The target was a DNA-binding protein from Pseudomonadota.

Target sequence: MAFDLGSALRSLKPQRRTGGLERRPDSALSWAGDQPPVGSTLLLDTSVYLDVLQGRTPEVVDDLLTYRLCHHSAVCLAELSHVFGRLDPAHPRTKPVLKVVADTIDDIPAHRLHAPDATAWGRAGMLAGLLFRLSHLPKGEGHERRVLNDALIFHQAGLLGATVLTGNVGDFDYLSQLVPSVGVIFYRSAPGLHP

Starting minibinder sequence: SKEELVEEARREALRVMRNLSEIEKSNENIGYIRFRLIKLREFLIDFELFLRNPELLPYARRAAERIVRFISEVPFSESFKELMREALSLFNE

Predicted complex (target, then binder):
Amino acid sequence: MAFDLGSALRSLKPQRRTGGLERRPDSALSWAGDQPPVGSTLLLDTSVYLDVLQGRTPEVVDDLLTYRLCHHSAVCLAELSHVFGRLDPAHPRTKPVLKVVADTIDDIPAHRLHAPDATAWGRAGMLAGLLFRLSHLPKGEGHERRVLNDALIFHQAGLLGATVLTGNVGDFDYLSQLVPSVGVIFYRSAPGLHP
Amino acid sequence: SKEELVEEARREALRVMRNLSEIEKSNENIGYIRFRLIKLREFLIDFELFLRNPELLPYARRAAERIVRFISEVPFSESFKELMREALSLFNE
């Protein structure tokens, strides 16, 4: 059996959680600027890839990426790959964009790229549903899908003993409150050097 | 020694990353160059992992070839290029 429902329910206890979730103040969060350059391995959230490609990473995030080993989630691979199907082939910017994304994907080291298994999907689904019920996030298919993807990445970080690096403060603040044992380092993107 | 060469390459890659603005290119290339340099340094850190895990060697050889092409496409200094090519050649038999 790839997924043990009983174990997941005992671990998260989703139906016993009734208190609402609120965003914590910035002082309660772990920020990239307060981290030593050397430390735990990272698992990169999709926002990191996008910010790197757009030149929006603060220097302290560039330092973390330089000095720490990074793991990669297949969830991020799926999100990066989306553009190959979505972008209009006739648009003049499509080919240049696809080349950069292709090189980014091809540079992901195979031994550091991790696919969620059935247990990860089941546990992340449960966590995402709880997050959605306890938070005030807007109802809508796009928000629920993003929360599921973020929960998958967050769960994988726990399995790897890695710290999530993210520019998506909202979702990961909630996830960190629900499962405090998984570390998260937050940053806010800088103004981009590329339009 | 092989270990000394790899360590020298790691240090030089870090030095170049600290001076990335000196390699000025069009703005649409800078984030891409930065990320690929990060991957180059991670690859060099994994040198001992590849030595201990021969099943990864075909991957390591292909990755080294991709890195060599990258450093050839960007106007890095000749001394940097020479050092990287020498270190990356350690992944061939």
């Amino acid at each position: 059996m790839a997924f043990d429902l009983g174990s997941a329910l005992r671990s998260l206890k989703p139906q016993r959680r009734t208190g609402g979730l609120e965003r914590r103040p910035d002082s309660a969060l772990s920020w990239a600027g307060d981290q030593p350059p050397v430390g735990s391995t990272l698992l990169l959230d999709t926002s990191v890839y996008l910010d790197v490609l757009q030149g929006r990473t603060p220097e302290v995030v560039d330092d973390l990426l330089t000095y720490r080993l990074c793991h990669h989630s297949a969830v991020c691979l799926a999100e990066l790959s989306h553009v190959f199907g979505r972008l209009d082939p006739a648009h003049p910017r499509t080919k240049p964009v696809l080349k950069v994304v292709a090189d980014t994907i091809d540079d992901i080291p195979a031994h550091r790229l991790h696919a969620p298994d059935a247990t990860a999907w089941g546990r992340a689904g449960m966590l995402a549903g709880l997050l959605f019920r306890l938070s005030h996030l807007p109802k809508g298919e796009g928000h629920e899908r993003r929360v599921l993807n973020d929960a998958l990445i967050f769960h994988q970080a726990g399995l790897l003993g890695a710290t999530v690096l993210t520019g998506n403060v909202g979702d990961f603040d909630y996830l960190s409150q629900l499962v405090p044992s998984v570390g998260v380092i937050f940053y806010r993107s800088a103004p981009g050097l590329h339009p | 020694s092989k270990e000394e060469l790899v360590e020298e390459a790691r240090r030089e890659a870090l030095r170049v990353m600290r001076n990335l603005s000196e390699i000025e290119k069009s703005n649409e290339n800078i984030g891409y160059i930065r990320f690929r340099l990060i991957k180059l340094r991670e690859f060099l850190i994994d040198f001992e992992l590849f030595l201990r895990n021969p099943e990864l060697l075909p991957y390591a050889r292909r990755a080294a070839e991709r890195i060599v092409r990258f450093i050839s496409e960007v106007p890095f200094s000749e001394s940097f290029k020479e050092l990287m090519r020498e270190a990356l050649s350690l992944f061939n038999e």

All structures and binding outcomes described here were predicted by computation, and none was measured in an assay.

The first mutant carried D46P in helix 2 of the binder, where Asp46 hydrogen-bonded to target His111 and formed a salt bridge with target Arg112. Relative to the starting design, D46P weakened the predicted association. The complex could no longer be modelled reliably, probably because proline removed the carboxylate and strained the helix. The starting sequence remained the working design, the best so far and the basis for each comparison.

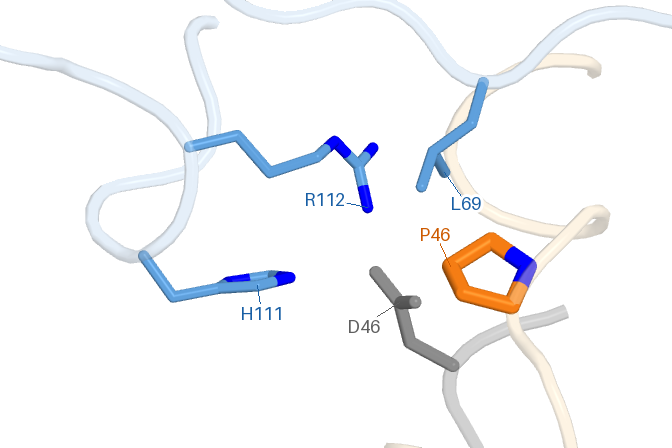
D46P beside target Leu69, His111 and Arg112, with the old side chain in gray, the new one in orange and target residues in blue. Throughout, dashed lines are the polar contacts of just the one model drawn; the description keeps to bonds found in a majority of the models.

Y32F altered a helix 2 tyrosine that lay against target Val100 and Asp103 and hydrogen-bonded to the latter. The target was predicted to find this mutant a looser partner, and it was set aside. No dependable binding geometry emerged. Since phenylalanine preserved the ring, the missing hydroxyl was the likely cause.

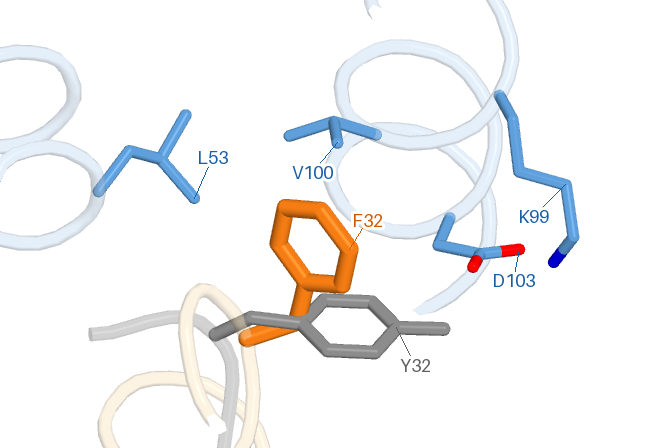
Y32F with target Leu53, Lys99, Val100 and Asp103.

In helix 3, L56Y replaced a leucine that rested on target His111. The substitution left a weaker binder in the prediction, so leucine stayed. The mutant's placement was uncertain, but the larger, more rigid ring may have fitted poorly beside the histidine.

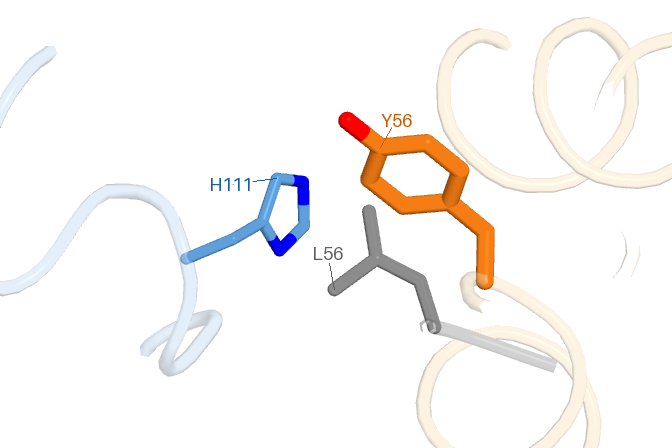
L56Y beside target His111.

F35Y added a hydroxyl to a helix 2 ring that contacted target Tyr49, Val52 and Thr104. Incorporating it made little difference to computed affinity, and it was not adopted. Binder Tyr35 still touched target Val52 and Thr104, though not Tyr49, suggesting that the site accepted either ring and gained nothing from the hydroxyl.

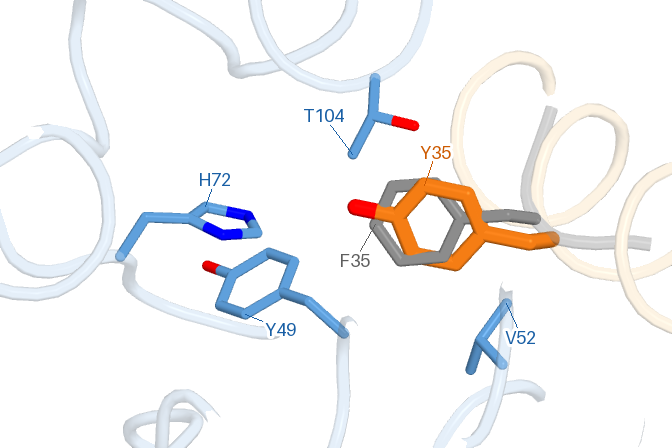
F35Y among target Tyr49, Val52, His72 and Thr104.

L14R was examined in helix 1, where binder Leu14 leaned on target Tyr67. Predicted binding was diminished, and leucine was retained. The model gave no trustworthy arrangement of the chains. A long, charged side chain was presumably a poor replacement for a compact hydrophobic one against the aromatic ring.

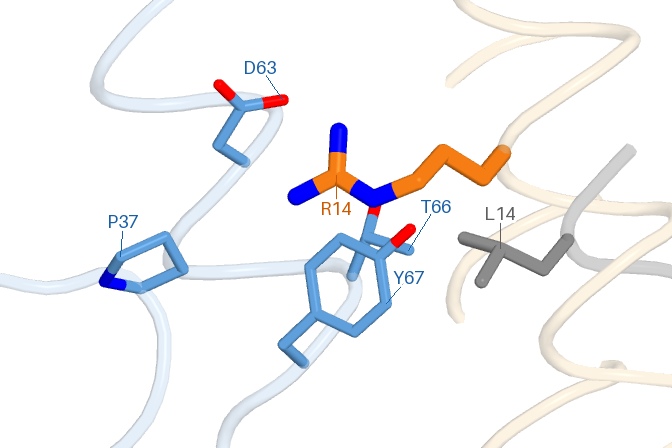
L14R with target Pro37, Asp63, Thr66 and Tyr67.

L14D/R36A changed the same leucine together with Arg36 of helix 2, which formed a salt bridge with target Asp107. Relative to the working design, the pair weakened the modelled association and was dropped. New contacts could not be assigned with confidence. The loss of hydrophobic packing, of the charge pair or of both could have been responsible.

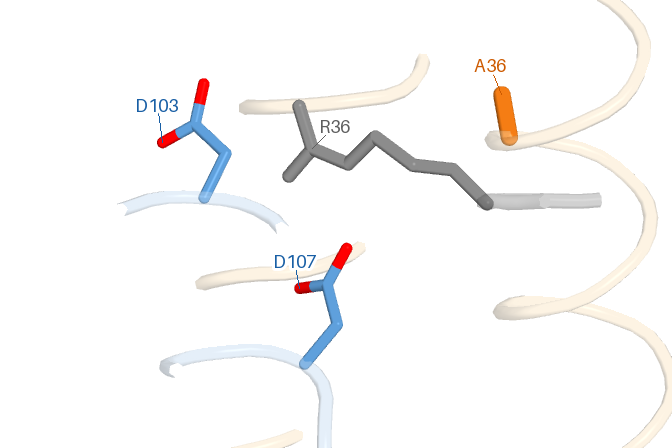
R36A, with the mutant laid onto the earlier design's pose, near target Asp103 and Asp107.

In D46N/Y59F, one substitution neutralized the aspartate that engaged target His111 and Arg112. The other removed the hydroxyl from a helix 3 tyrosine lying across target Pro109, Ala110 and His111. The double mutant was predicted to be a looser partner and was not kept. Its position on the target was unresolved. Loss of the salt bridge would fit both this result and D46P, although Y59F may have contributed.

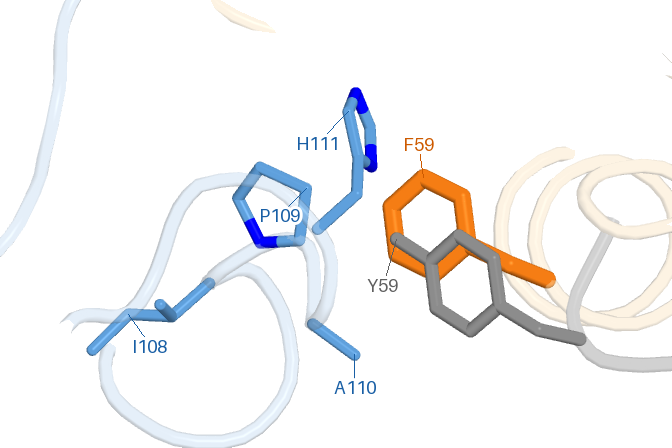
Y59F beside target Ile108, Pro109, Ala110 and His111.

S26G fell in a binder loop, at a serine with no lasting target contact. It left an about equally good binder by prediction, and the working design stood. Gly26 made no stable contact either, so this side chain probably mattered little to the interface.

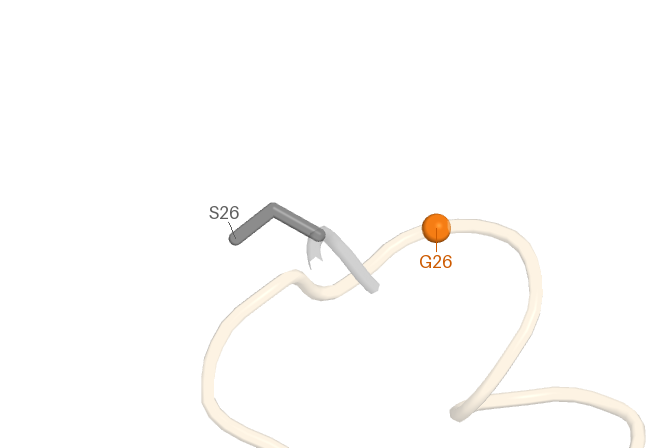
S26G, with the old binder laid onto the new pose and no target residue close enough to draw.

M17H/R36H put histidines in place of helix 1 Met17, which touched target Thr66, and Arg36, the partner of target Asp107. Incorporating them reduced expected affinity, and neither was carried forward. No well-defined complex was obtained. Histidine, being shorter than arginine and mostly uncharged, may have failed to sustain the salt bridge, but the two effects could not be separated.

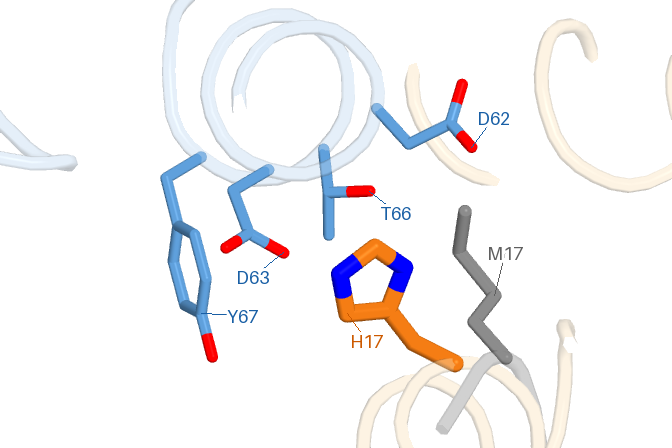
M17H, with the mutant laid onto the earlier design's pose, near target Asp62, Asp63, Thr66 and Tyr67.

I67Y was examined in helix 3, where binder Ile67 had no persistent contact with the target. Predicted binding was greatly enhanced, and this mutant became the working design. The binder's new Tyr67 pressed against target Asp107 and hydrogen-bonded to it. Elsewhere, binder Asn29 gained a hydrogen bond to the backbone of target Leu53, while binder Phe35 lost contact with target Tyr49. The likely advantage was that tyrosine could span a gap that isoleucine could not, bringing a hydrogen-bond donor to an acidic patch.

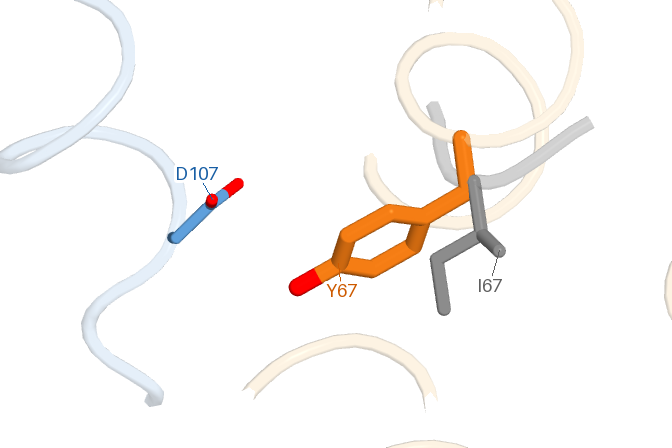
I67Y beside target Asp107.

I30T/E73V altered Ile30 in helix 2, which had no regular target partner, and Glu73 in helix 3, which only grazed target Lys99. Relative to the working design, the pair weakened the predicted association and was discarded. Neither new residue held a target contact. Other contacts appeared, including binder Arg10 against target Tyr67, but binder Arg18 and Asn29 lost their hydrogen bonds to target Tyr67 and Leu53, and binder Tyr32 parted from target Val100. Contacts at the substituted sites did not explain the decline.

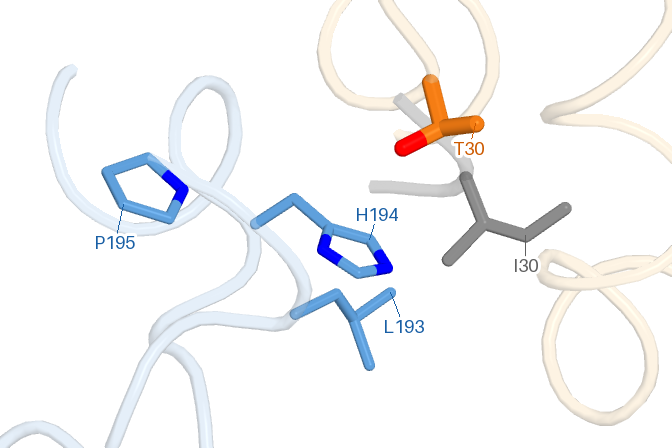
I30T with target Leu193, His194 and Pro195.

E28P replaced a binder loop glutamate that made no sustained target contact. The target was predicted to find this mutant a far looser partner, so the working design was unchanged. Pro28 did not engage the target either. Helix 1 contacts were rearranged, with binder Met17 exchanging target Thr66 for Asp62, and the hydrogen bonds from binder Arg18 and Asn29 again disappeared. Proline may have constrained the loop in a way that suited this particular sequence poorly.

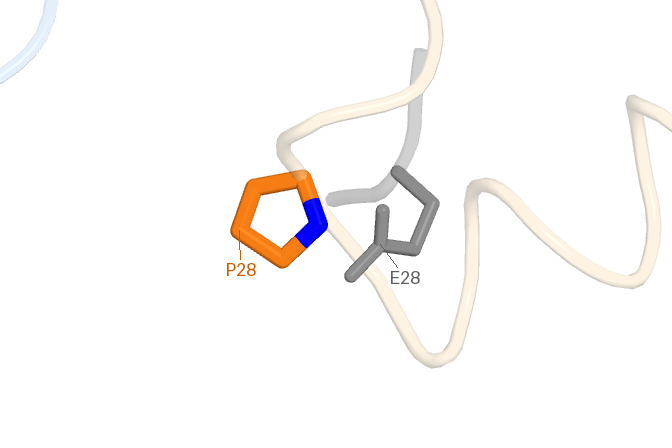
E28P, with no target residue close enough to draw.

Y32K/K39W changed two helix 2 residues: Tyr32, which contacted target Val100 and Asp103, and Lys39, which hydrogen-bonded to target His72 and lay against Asp107. The pair left a much weaker binder in the model and was rejected. Lys32 touched target Asp103 without the former hydrogen bond, while Trp39 met target Cys70, His72, Asp107 and Pro109 but made no hydrogen bond to the histidine. The binder shifted, and its Arg34 no longer rested on target Asp62. Added bulk apparently could not compensate for lost polar interactions, though neither substitution could be blamed alone.

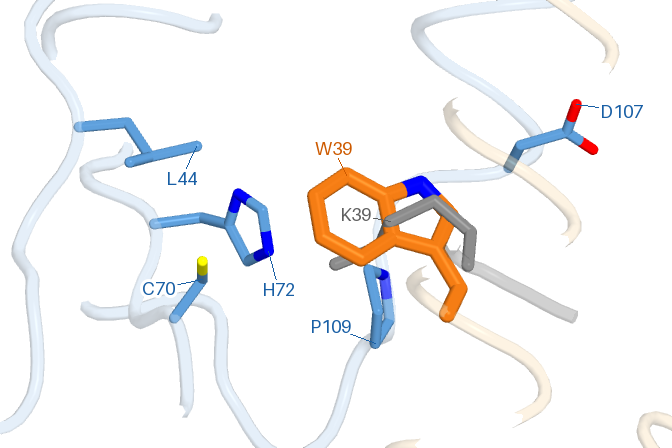
K39W among target Leu44, Cys70, His72, Asp107 and Pro109.

R36E reversed the charge of the helix 2 arginine, which in the working design formed salt bridges with both target Asp103 and Asp107. Incorporating it sharply reduced computed affinity, and arginine was kept. The mutant could not be placed with any certainty. Repulsion between glutamate and the target aspartates was the probable reason, consistent with the declines in both earlier mutants lacking this arginine.

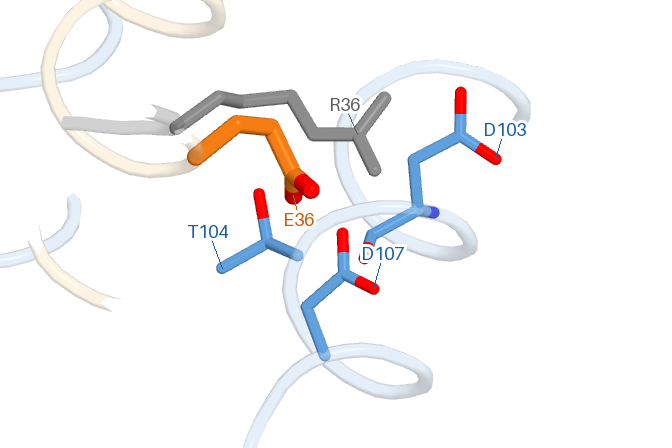
R36E with target Asp103, Thr104 and Asp107.

Y59E was examined in helix 3, where Tyr59 by now rested only on target Pro109. Modelled binding was enhanced, and Y59E joined I67Y in the working design. Glu59 hydrogen-bonded to the backbone of target Ala110, suggesting that a carboxylate able to accept a backbone hydrogen bond suited this loop better than an aromatic ring. Binder Asp46 lost its packing against target His111, and binder Asn29 its bond to target Leu53, so neither interaction appeared essential.

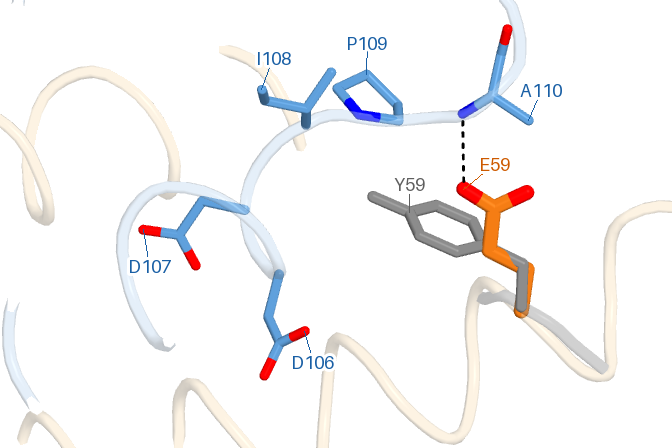
Y59E beside target Asp106, Asp107, Ile108, Pro109 and Ala110.

E28Q/R36P combined a change at loop residue Glu28, which lacked a stable target contact, with replacement of the arginine bridging target Asp103 and Asp107. Relative to the working design, it greatly weakened the predicted association and was not retained. No reliable complex was found. Proline removed the positive charge and probably distorted helix 2, although an effect of E28Q could not be excluded.

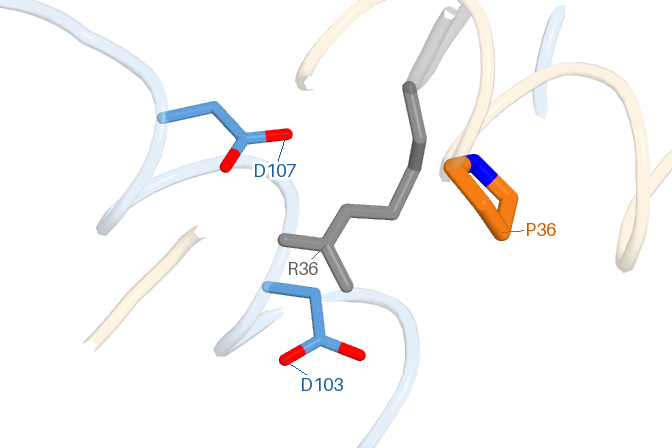
R36P, with the mutant laid onto the earlier design's pose, near target Asp103 and Asp107.

M17I/E28P replaced the helix 1 methionine that touched target Thr66, along with the same loop glutamate. The target was predicted to find this mutant a tighter partner, and both substitutions entered the working design. Ile17 maintained the contact with target Thr66, and Pro28 just brushed target Leu193 and His194. These small differences did not account for the gain. E28P alone had been strongly unfavorable before Y59E was present, so its effect may have depended on Ile17 or Glu59, or been outweighed by that of M17I. No mutant tested M17I alone.

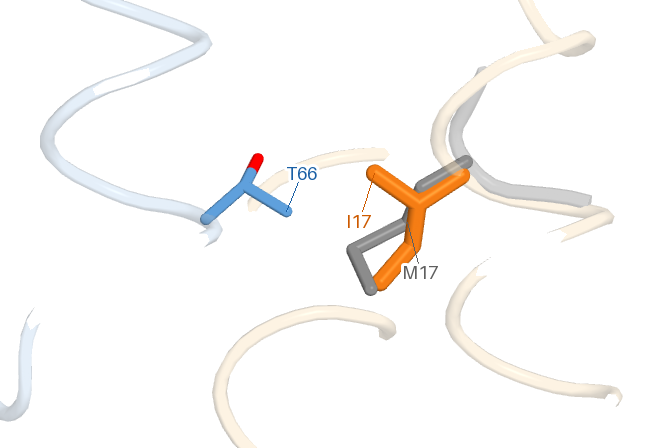
M17I beside target Thr66.

The best design overall was M17I/E28P/Y59E/I67Y, which had a confidently modelled interface and was predicted to bind far better than the starting design.

Its sequence: SKEELVEEARREALRVIRNLSEIEKSNPNIGYIRFRLIKLREFLIDFELFLRNPELLPEARRAAERYVRFISEVPFSESFKELMREALSLFNE

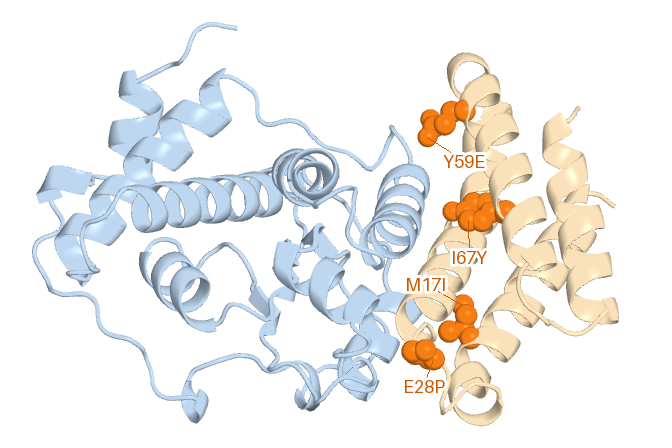
The whole final complex, with the target in pale blue, the binder in pale orange and side chains that differ from the start as orange spheres.

Taken together, the predictions favored a binder that met the acidic target helix bearing Asp103, Asp106 and Asp107 with positive charges and hydrogen-bond donors. Single substitutions supported arginine at binder position 36 and tyrosines at 32 and 67, while binder Lys39 and Arg66 also contacted this patch. Along the adjoining target loop, the predictions favored carboxylates: binder Asp46 for target His111 and Arg112, and binder Glu59 for the backbone of target Ala110.

The favored packing residues were leucine at binder position 14 against target Tyr67, a hydrophobic side chain at 17 against target Thr66, and either phenylalanine or tyrosine at 35 against target Val52. Binder Arg34, Ile38, Arg41, Glu42, Leu49 and Phe50 completed the modelled interface but were never varied. The predictions argued against removing or reversing the charge at 36, placing proline at contact sites in helix 2, introducing a charge at 14, deleting the hydroxyl at 32 or putting tyrosine at 56. Proline at loop position 28 was part of a favorable design only alongside Ile17 and Glu59.